Researcher: The target is gluconokinase from Pseudomonadota.

Target sequence: MIVVIMGVCGSGKTSVGQALANRLGWQFFDADDFHPPANVAKMATGVALTDEDREPWLDRLATEMRAVDQQRRHAVLACSALKESYRQRIARGLQEPGPEGDGGAEFRIVYLKGDAKTIEPRLALRSGHFMPSSLLASQFAALEEPDDAMVIDIRQTTEAQAAQIAAALHSTV

Starting binder sequence: MTIEEIEERAGRQFEALYMKYFGLIAAAQGAGDPAETARAAREYLAKMRVLKRRTLRLEEAAQ

Folding the sequences together gives this model.
């Protein structure tokens, strides 16, 4: 099973994702760790990524998730994944039956949902001067809320969110 | 330390890393040096990863 923790910047994806992975004994991936050097250079110099820039990054994430599935392991992936097309690109190889024909890997979206009022103070505290309110607004404008996601309220503690997600994953057996 | 204190400190450390590597990467790009650009970008990513992991451990211990 692959669980993607998604949401806008400052929603707590890395903290919740790591807490969940620790609770389950699963591997944890932070999608930001998989950007090619060219993307890192753009982001470090304040240049916005295009969809063309994201393609090799999303394909790399899809490759990593398929490798986990082929080893019959589970993972948590922290990724903003704001558009449905990005989520579909990550999931591409996982929706097919395995080599033994036993069905595709489960791919679950967990959406860390919060409003700007809750998120803005967290961004100001953590990111300082490079995360202006216009960046958060642009992320909400780009956000395509998933239809079949597990929705988590970010006003809960990190551990409470991780516990809620873990409990919901077990109840789907 | 409280979660708020840990996050405030981490924010200053993330900012310091960003400002350092903004300068290094911009200079390498201006010199037309793609090898140095890629090296600095990889180093920035590695240091960000370390800082994220340390921050998470401090927050875990504070709960």
């Amino acid at each position: 099973m692959i669980v993607v923790i998604m949401g806008v910047c400052g929603s707590g994806k890395t903290s919740v994702g790591q807490a969940l992975a620790n609770r389950l004994g699963w591997q944890f991936f932070d999608a930001d760790d998989f950007h090619p050097p060219a993307n890192v250079a753009k982001m470090a110099t304040g240049v916005a990524l295009t969809d063309e820039d994201r393609e090799p990054w999303l394909d790399r994430l899809a490759t990593e998730m398929r490798a986990v599935d082929q080893q019959r392991r589970h993972a948590v992936l922290a990724c903003s994944a704001l558009k449905e097309s990005y989520r579909q690109r990550i999931a591409r190889g996982l929706q097919e039956p395995g080599p033994e024909g036993d069905g595709g890997a489960e791919f679950r979206i967990v959406y860390l949902k919060g409003d700007a009022k809750t998120i803005e103070p967290r961004l100001a505290l953590r990111s300082g001067h490079f995360m202006p309110s216009s960046l958060l607004a642009s992320q909400f404008a780009a956000l395509e809320e998933p239809d079949d996601a597990m929705v988590i309220d970010i006003r809960q503690t990190t551990e409470a969110q991780a516990a809620q997600i873990a409990a919901a994953l077990h109840s789907t057996v | 330390m409280t979660i708020e204190e840990i996050e405030e400190r981490a924010g200053r450390q993330f900012e310091a890393l960003y400002m350092k590597y903004f300068g290094l990467i911009a200079a390498a790009q201006g010199a037309g040096d793609p090898a140095e650009t890629a090296r600095a970008a990889r180093e920035y990513l590695a240091k960000m990863r370390v800082l994220k992991r340390r921050t998470l451990r401090l927050e875990e211990a504070a709960q």

Modeller: All the structures and outcomes here are computed predictions, plausible but unverified by measurement.

Researcher: Tell me if arginine in place of the binder's Ala26 compromises binding.

Modeller: Yes, predicted binding is compromised. Ala26, in the first helix, only grazes the target's Thr45. With the long, charged arginine, the binder has no reliable placement, so the cause is unclear.

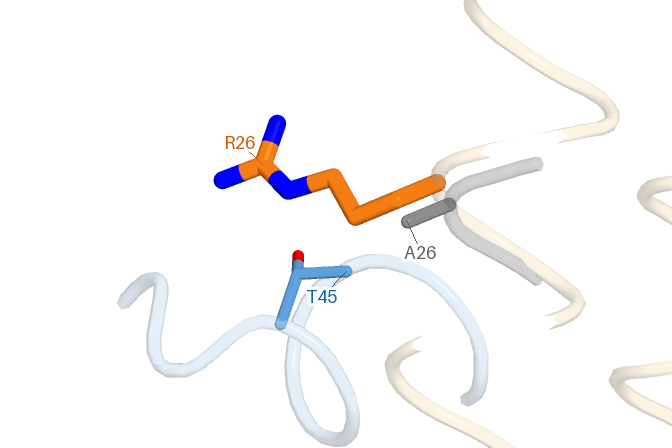
Arginine in place of Ala26 near target Thr45, with the old side chain gray, the new one orange and the target blue. Each close-up shows one of several predicted models, with close polar atoms joined by dashes; the text goes by what most predictions agree on, which may be fewer bonds.

Researcher: With isoleucine in place of Arg49, does the binder hold on less or more avidly than the starting design?

Modeller: Far less avidly, by prediction. Arg49, in the second helix, lies against the target's Asp33 and forms a salt bridge with it. Isoleucine cannot pair with that charge, which may be why this variant finds no settled pose.

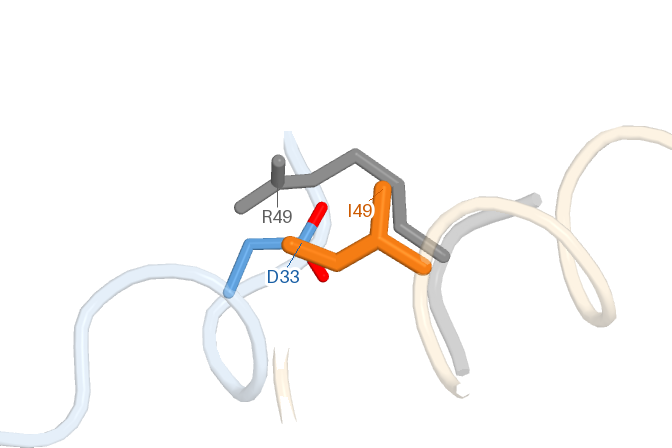
Isoleucine in place of Arg49, beside target Asp33.

Researcher: What happens to binding with serine in place of Phe22?

Modeller: Predicted binding falls sharply. Phe22, in the first helix, rests on the target's Thr45. With little serine the docking becomes uncertain, suggesting that the starting design relies on the ring's contact.

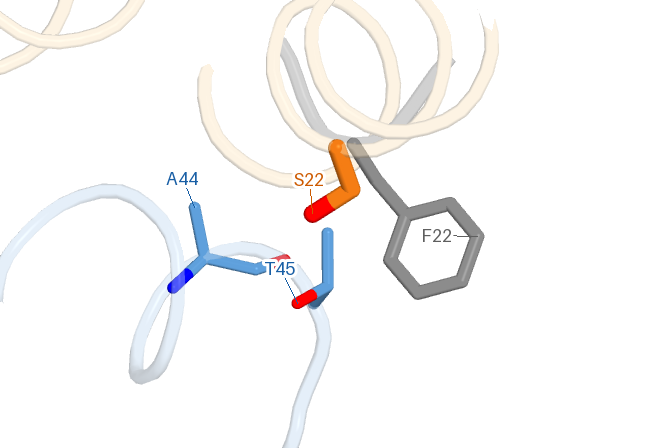
Serine in place of Phe22, overlaid on the earlier pose with target Ala44 and Thr45.

Researcher: Is the variant with aspartate in place of Glu4 going to bind worse?

Modeller: Yes, far worse in the model, with no dependable pose. Aspartate keeps the charge but is one carbon shorter. Glu4, early in the first helix, only brushes the target's Leu125, so its contacts don't explain so large a loss.

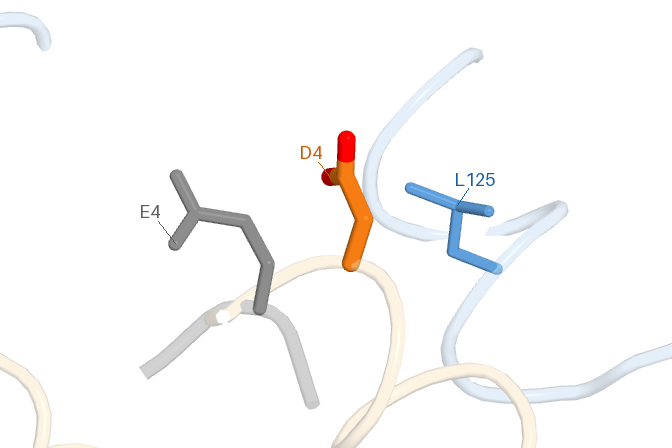
Aspartate in place of Glu4, near target Leu125.

Researcher: Does isoleucine in place of Thr37 tend to improve or spoil binding?

Modeller: It is predicted to spoil it badly. Thr37, in the second helix, scarcely meets the target's Ala41. Isoleucine removes a hydroxyl and adds bulk, but without a trustworthy pose I can't say which matters. The starting design remains the current lead.

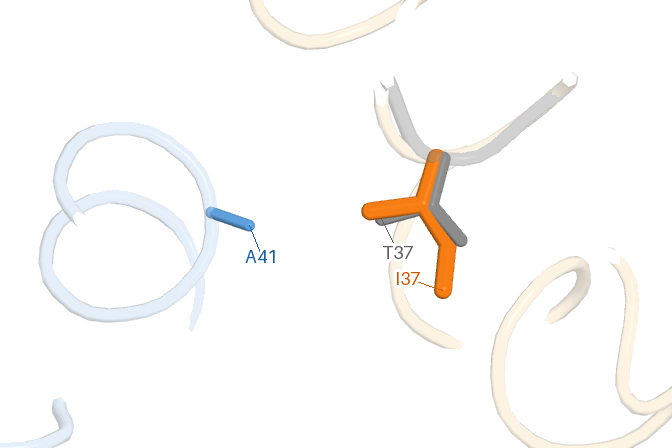
Isoleucine in place of Thr37, overlaid on the earlier pose with target Ala41.

Researcher: Take arginine in place of Ala26 together with glutamate in place of Ala38. Is the effect on affinity positive, negative or null?

Modeller: Strongly positive, as computed, and this becomes the current lead. Both alanines made only faint contact. Now Arg26 lies against the target's Ala44 and hydrogen-bonds to its backbone, while Glu38, in the second helix, rests on the target's Pro37. The binder's Gln29 gains a hydrogen bond to the backbone of target Ala41, though its Tyr18 lets go of target Ala44. Arginine alone was harmful, so glutamate seems important to the pair, but no variant tests it by itself.

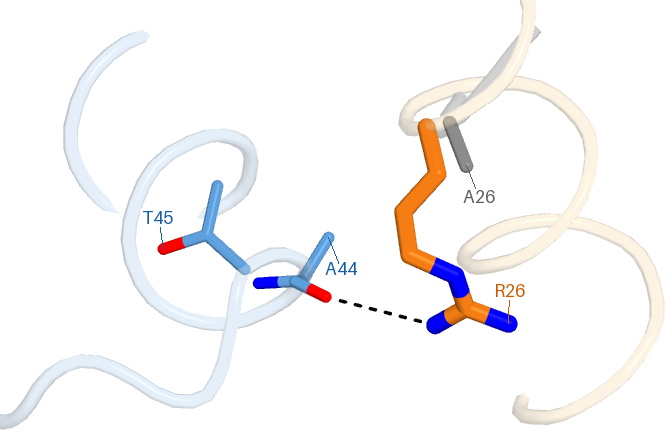
Arginine in place of Ala26, with target Ala44 and Thr45.

Researcher: Tell me if leucine in place of Ile25 compromises binding.

Modeller: Yes, modelled binding weakens. Ile25, in the first helix, touches the target's Ala41 and Ala44, whereas leucine keeps only Ala41. The binder's Arg26 and Gln29 also lose their hydrogen bonds to the target backbone. Moving the side chain's branch point may reseat the helix, and the contacts regained by binder Tyr18 apparently don't compensate.

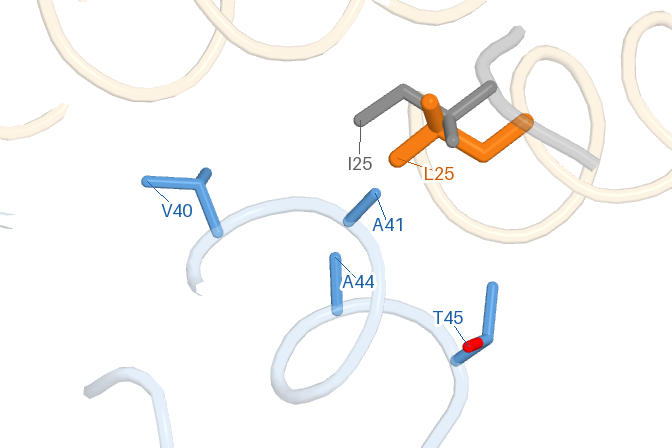
Leucine in place of Ile25, with target Val40, Ala41, Ala44 and Thr45.

Researcher: Does serine in place of Phe22 make the current lead bind less or more avidly?

Modeller: More avidly, the prediction says, so serine is kept. The ring lay against the target's Met43 and Ala44, while serine hydrogen-bonds to the Ala44 backbone. The binder's Tyr18 regains its bond there, Arg26 shifts to the backbone of target Thr45, and Gln29 loses its bond. This same replacement hurt the starting design, so Arg26 and Glu38 probably supply enough support to make the ring dispensable.

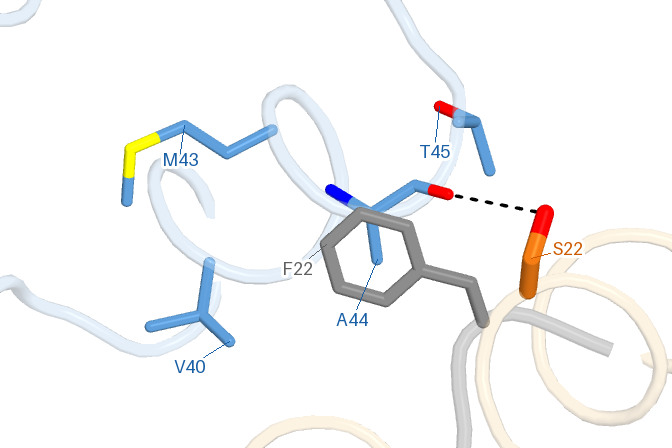
Serine in place of Phe22, with target Val40, Met43, Ala44 and Thr45.

Researcher: Suppose the binder has lysine in place of Ala41. What happens to binding?

Modeller: Expected binding drops steeply. This second-helix alanine nestles against the target's Pro37 and Val40. The lysine variant has no convincing pose, probably because a long, charged side chain doesn't fit there.

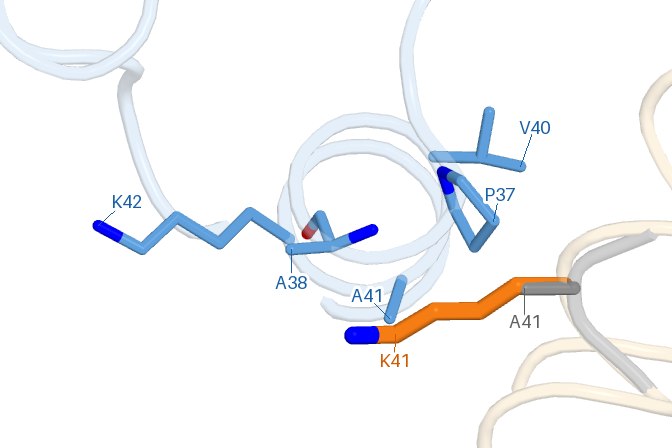
Lysine in place of binder Ala41, overlaid on the earlier pose near target Pro37 and Val40.

Researcher: Is a variant with alanine in place of Gly11 and leucine in place of Glu59 going to bind worse?

Modeller: No, about equally in the model, and neither is kept. In the first helix, Gly11 skims the target's Leu125 and Gly128, and alanine adds only a faint touch on Ala124. In the second, Glu59 grazes the target's Ser15, while leucine finds no lasting partner. Neither position seems to bear much load.

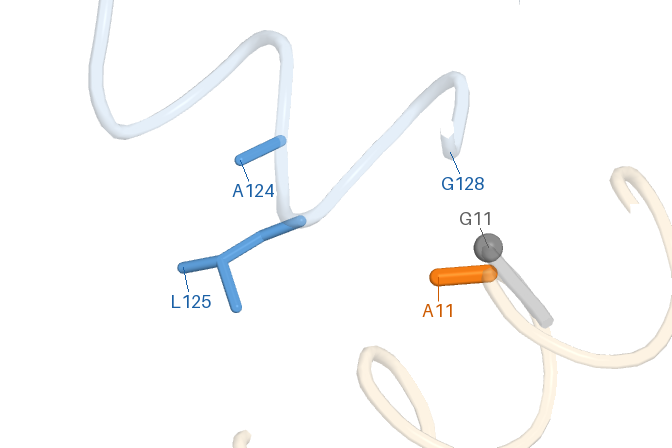
Alanine in place of Gly11, with target Ala124, Leu125 and Gly128.

Researcher: Does leucine in place of Glu59, on its own, improve or spoil binding?

Modeller: It is predicted to do neither, so glutamate stays. Both side chains just brush the target's Ser15, which suggests that the previous pair wasn't hiding opposing effects.

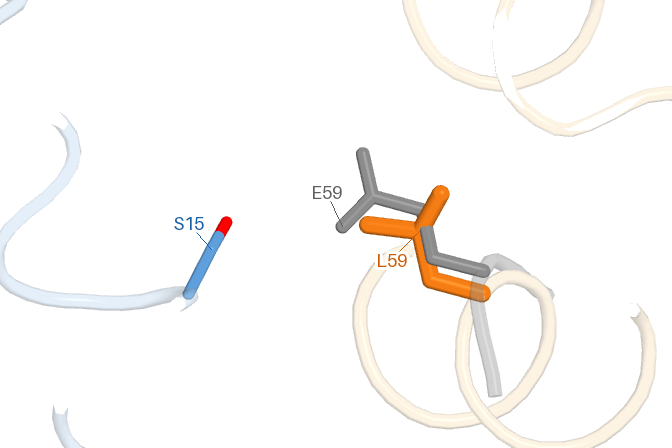
Leucine in place of Glu59, near target Ser15.

Researcher: With serine in place of Arg26 and isoleucine in place of the binder's Ala41, is the effect on affinity positive, negative or null?

Modeller: Strongly negative by prediction, with no clear docking. Arg26 touched the target's Thr45 and bonded to its backbone, which serine may be too short to reach. Isoleucine may crowd the target's Pro37 and Val40, as suspected for lysine. Either or both could be responsible.

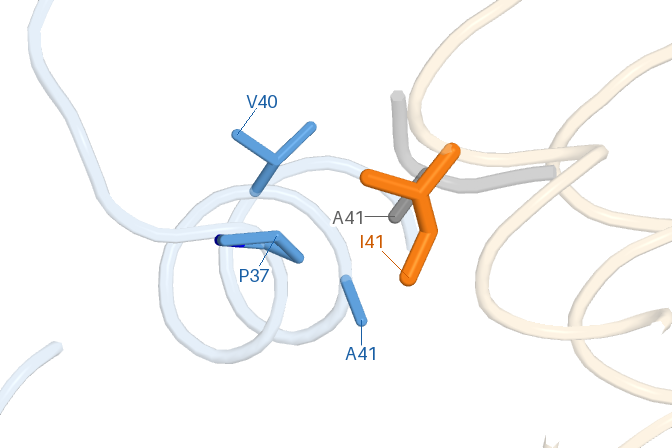
Isoleucine in place of binder Ala41, with target Pro37, Val40 and Ala41.

Researcher: Tell me if isoleucine in place of Arg49 compromises binding in the current lead.

Modeller: It doesn't; it greatly strengthens predicted binding and is carried forward. Isoleucine gives up the salt bridge but still lies against the target's Asp33. The binder's Lys52 now settles against target Thr14 and Asp30, and its Glu4 against target Leu125. Lys52 pairs with both aspartates, so the arginine's charge may be redundant. The starting design suffered from this replacement, perhaps because it was less well anchored elsewhere.

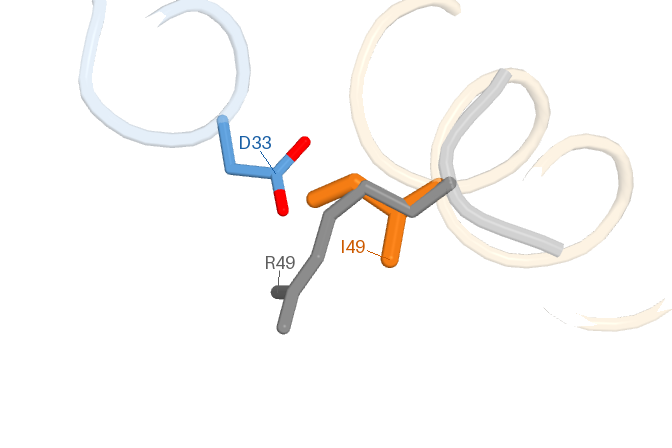
Isoleucine in place of Arg49, beside target Asp33.

Researcher: With glutamine in place of Arg9 and glutamate in place of Arg26, does the variant bind less or more avidly?

Modeller: Far less avidly, as modelled. Position 9, in the first helix, has no stable target contact either way. Glu26 still touches the target's Thr45, but its side chain cannot donate a hydrogen bond as arginine's does, and the backbone bond disappears. So does the bond from binder Ser22 to target Ala44. That points to position 26, although the two replacements aren't separated.

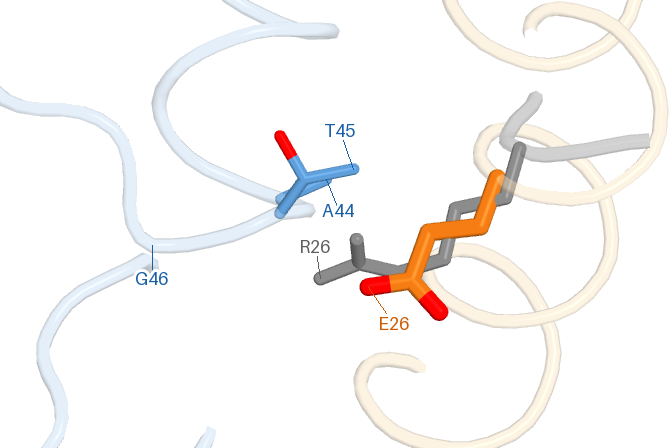
Glutamate in place of Arg26, with target Ala44, Thr45 and Gly46.

Researcher: What happens to binding with arginine in place of Tyr18?

Modeller: Computed binding stays about level, and tyrosine is retained. Tyr18, in the first helix, rests on the target's Ala44 and bonds to its backbone. Arginine hardly reaches that residue, and binder Ser22 loses its bond too. New contacts may compensate: binder Phe14 meets target Gly128, and binder Tyr44 meets target Phe130.

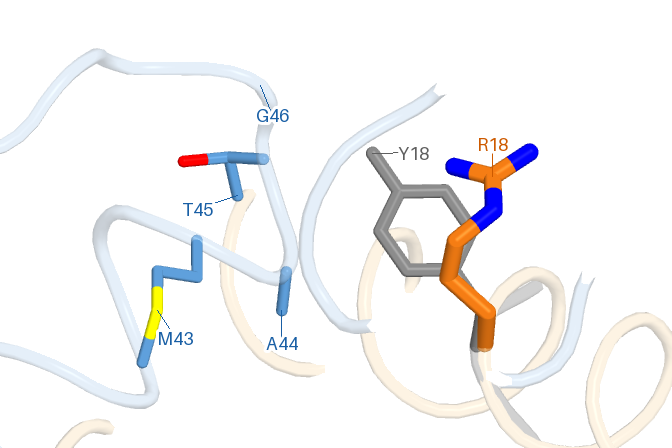
Arginine in place of Tyr18, with target Met43, Ala44, Thr45 and Gly46.

Researcher: Is the variant with leucine in place of Glu7 going to bind worse?

Modeller: No, it is expected to bind about equally, and the current lead stands. Glu7, in the first helix, lightly touches the target's Arg126. Leucine makes fuller contact but gives up the complementary charge, possibly an even trade.

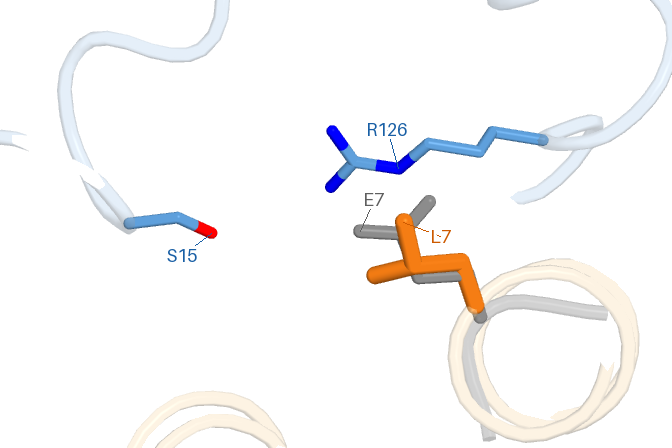
Leucine in place of Glu7, with target Ser15 and Arg126.

Researcher: Do lysine in place of Glu8 and threonine in place of Lys52 together tend to improve or spoil binding?

Modeller: They spoil predicted binding severely. In the first helix, Lys8 only grazes the target's Leu125, where Glu8 sat snugly, and binder Glu4 loses its hold there too. In the second, Thr52 merely skims the target's Thr14 and His129, and the salt bridges to Asp30 and Asp33 are gone. A new bridge from binder Arg53 to target Asp33 apparently can't make up for this. Both sites lose contact, so neither takes sole blame.

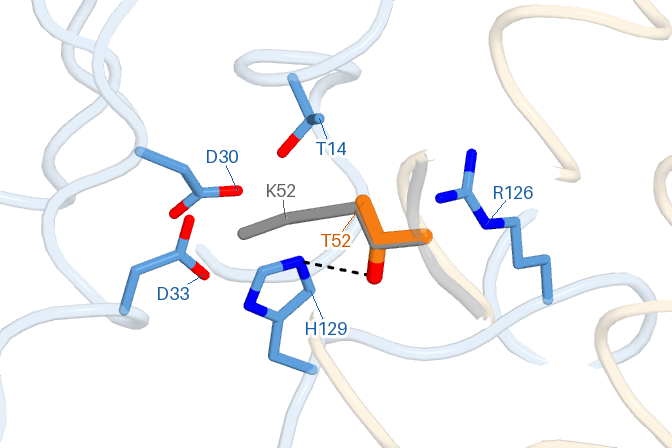
Threonine in place of Lys52, with target Thr14, Asp30, Asp33, Arg126 and His129.

Researcher: Is the effect of tyrosine in place of Lys52 on affinity positive, negative or null?

Modeller: Strongly negative in the prediction, leaving the binder's placement uncertain. A bulky, neutral ring cannot reproduce lysine's salt bridges to the target's Asp30 and Asp33, which suggests that the positive charge matters here.

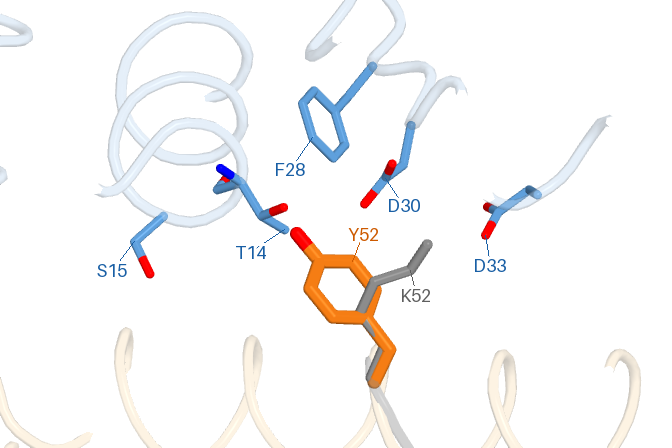
Tyrosine in place of Lys52, overlaid on the earlier pose near target Thr14, Asp30 and Asp33.

Researcher: Which design comes out best overall?

Modeller: The one with serine in place of Phe22, arginine in place of Ala26, glutamate in place of Ala38 and isoleucine in place of Arg49. It is predicted to bind far better than the starting design, and its interface is modelled with confidence.

Its sequence: MTIEEIEERAGRQFEALYMKYSGLIRAAQGAGDPAETERAAREYLAKMIVLKRRTLRLEEAAQ

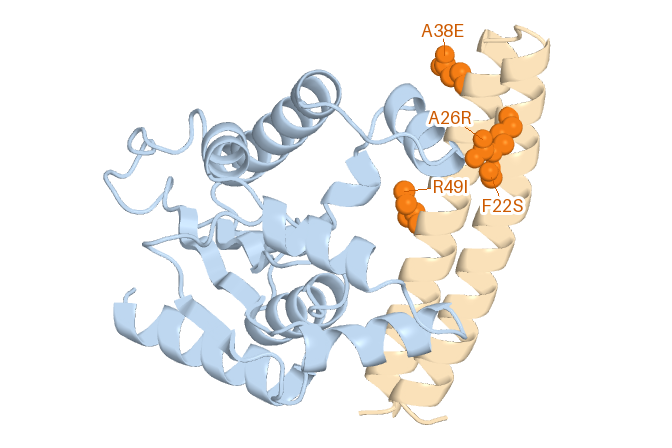
The whole final complex, with the target pale blue, the binder pale orange and the side chains that differ from the start as orange spheres.

Researcher: What does this target want from a binder?

Modeller: The predictions favor hydrogen-bond donors facing the backbone of the target's Ala44 and Thr45. The binder's first helix supplies Ser22, Arg26 and the more replaceable Tyr18, with isoleucine preferred to leucine at position 25. On its second helix, they favor Glu38 and a small Ala41 against the target's Pro37 region, nonpolar Ile49 against target Asp33, and positive Lys52 pairing with target Asp30 and Asp33. The binder's Glu4 and Glu8 seem worth keeping against target Leu125, while its positions 7, 11 and 59 tolerate the replacements tried.

In the binder, the predictions discourage bulk at 41, losing the lysine at 52, shortening Glu4 and probably an acidic residue at 26. Isoleucine at 37 also fares badly in the starting design. Context matters, though: Ser22, Arg26 and Ile49 each weaken predicted binding when added alone to the starting design, yet all belong to the best one.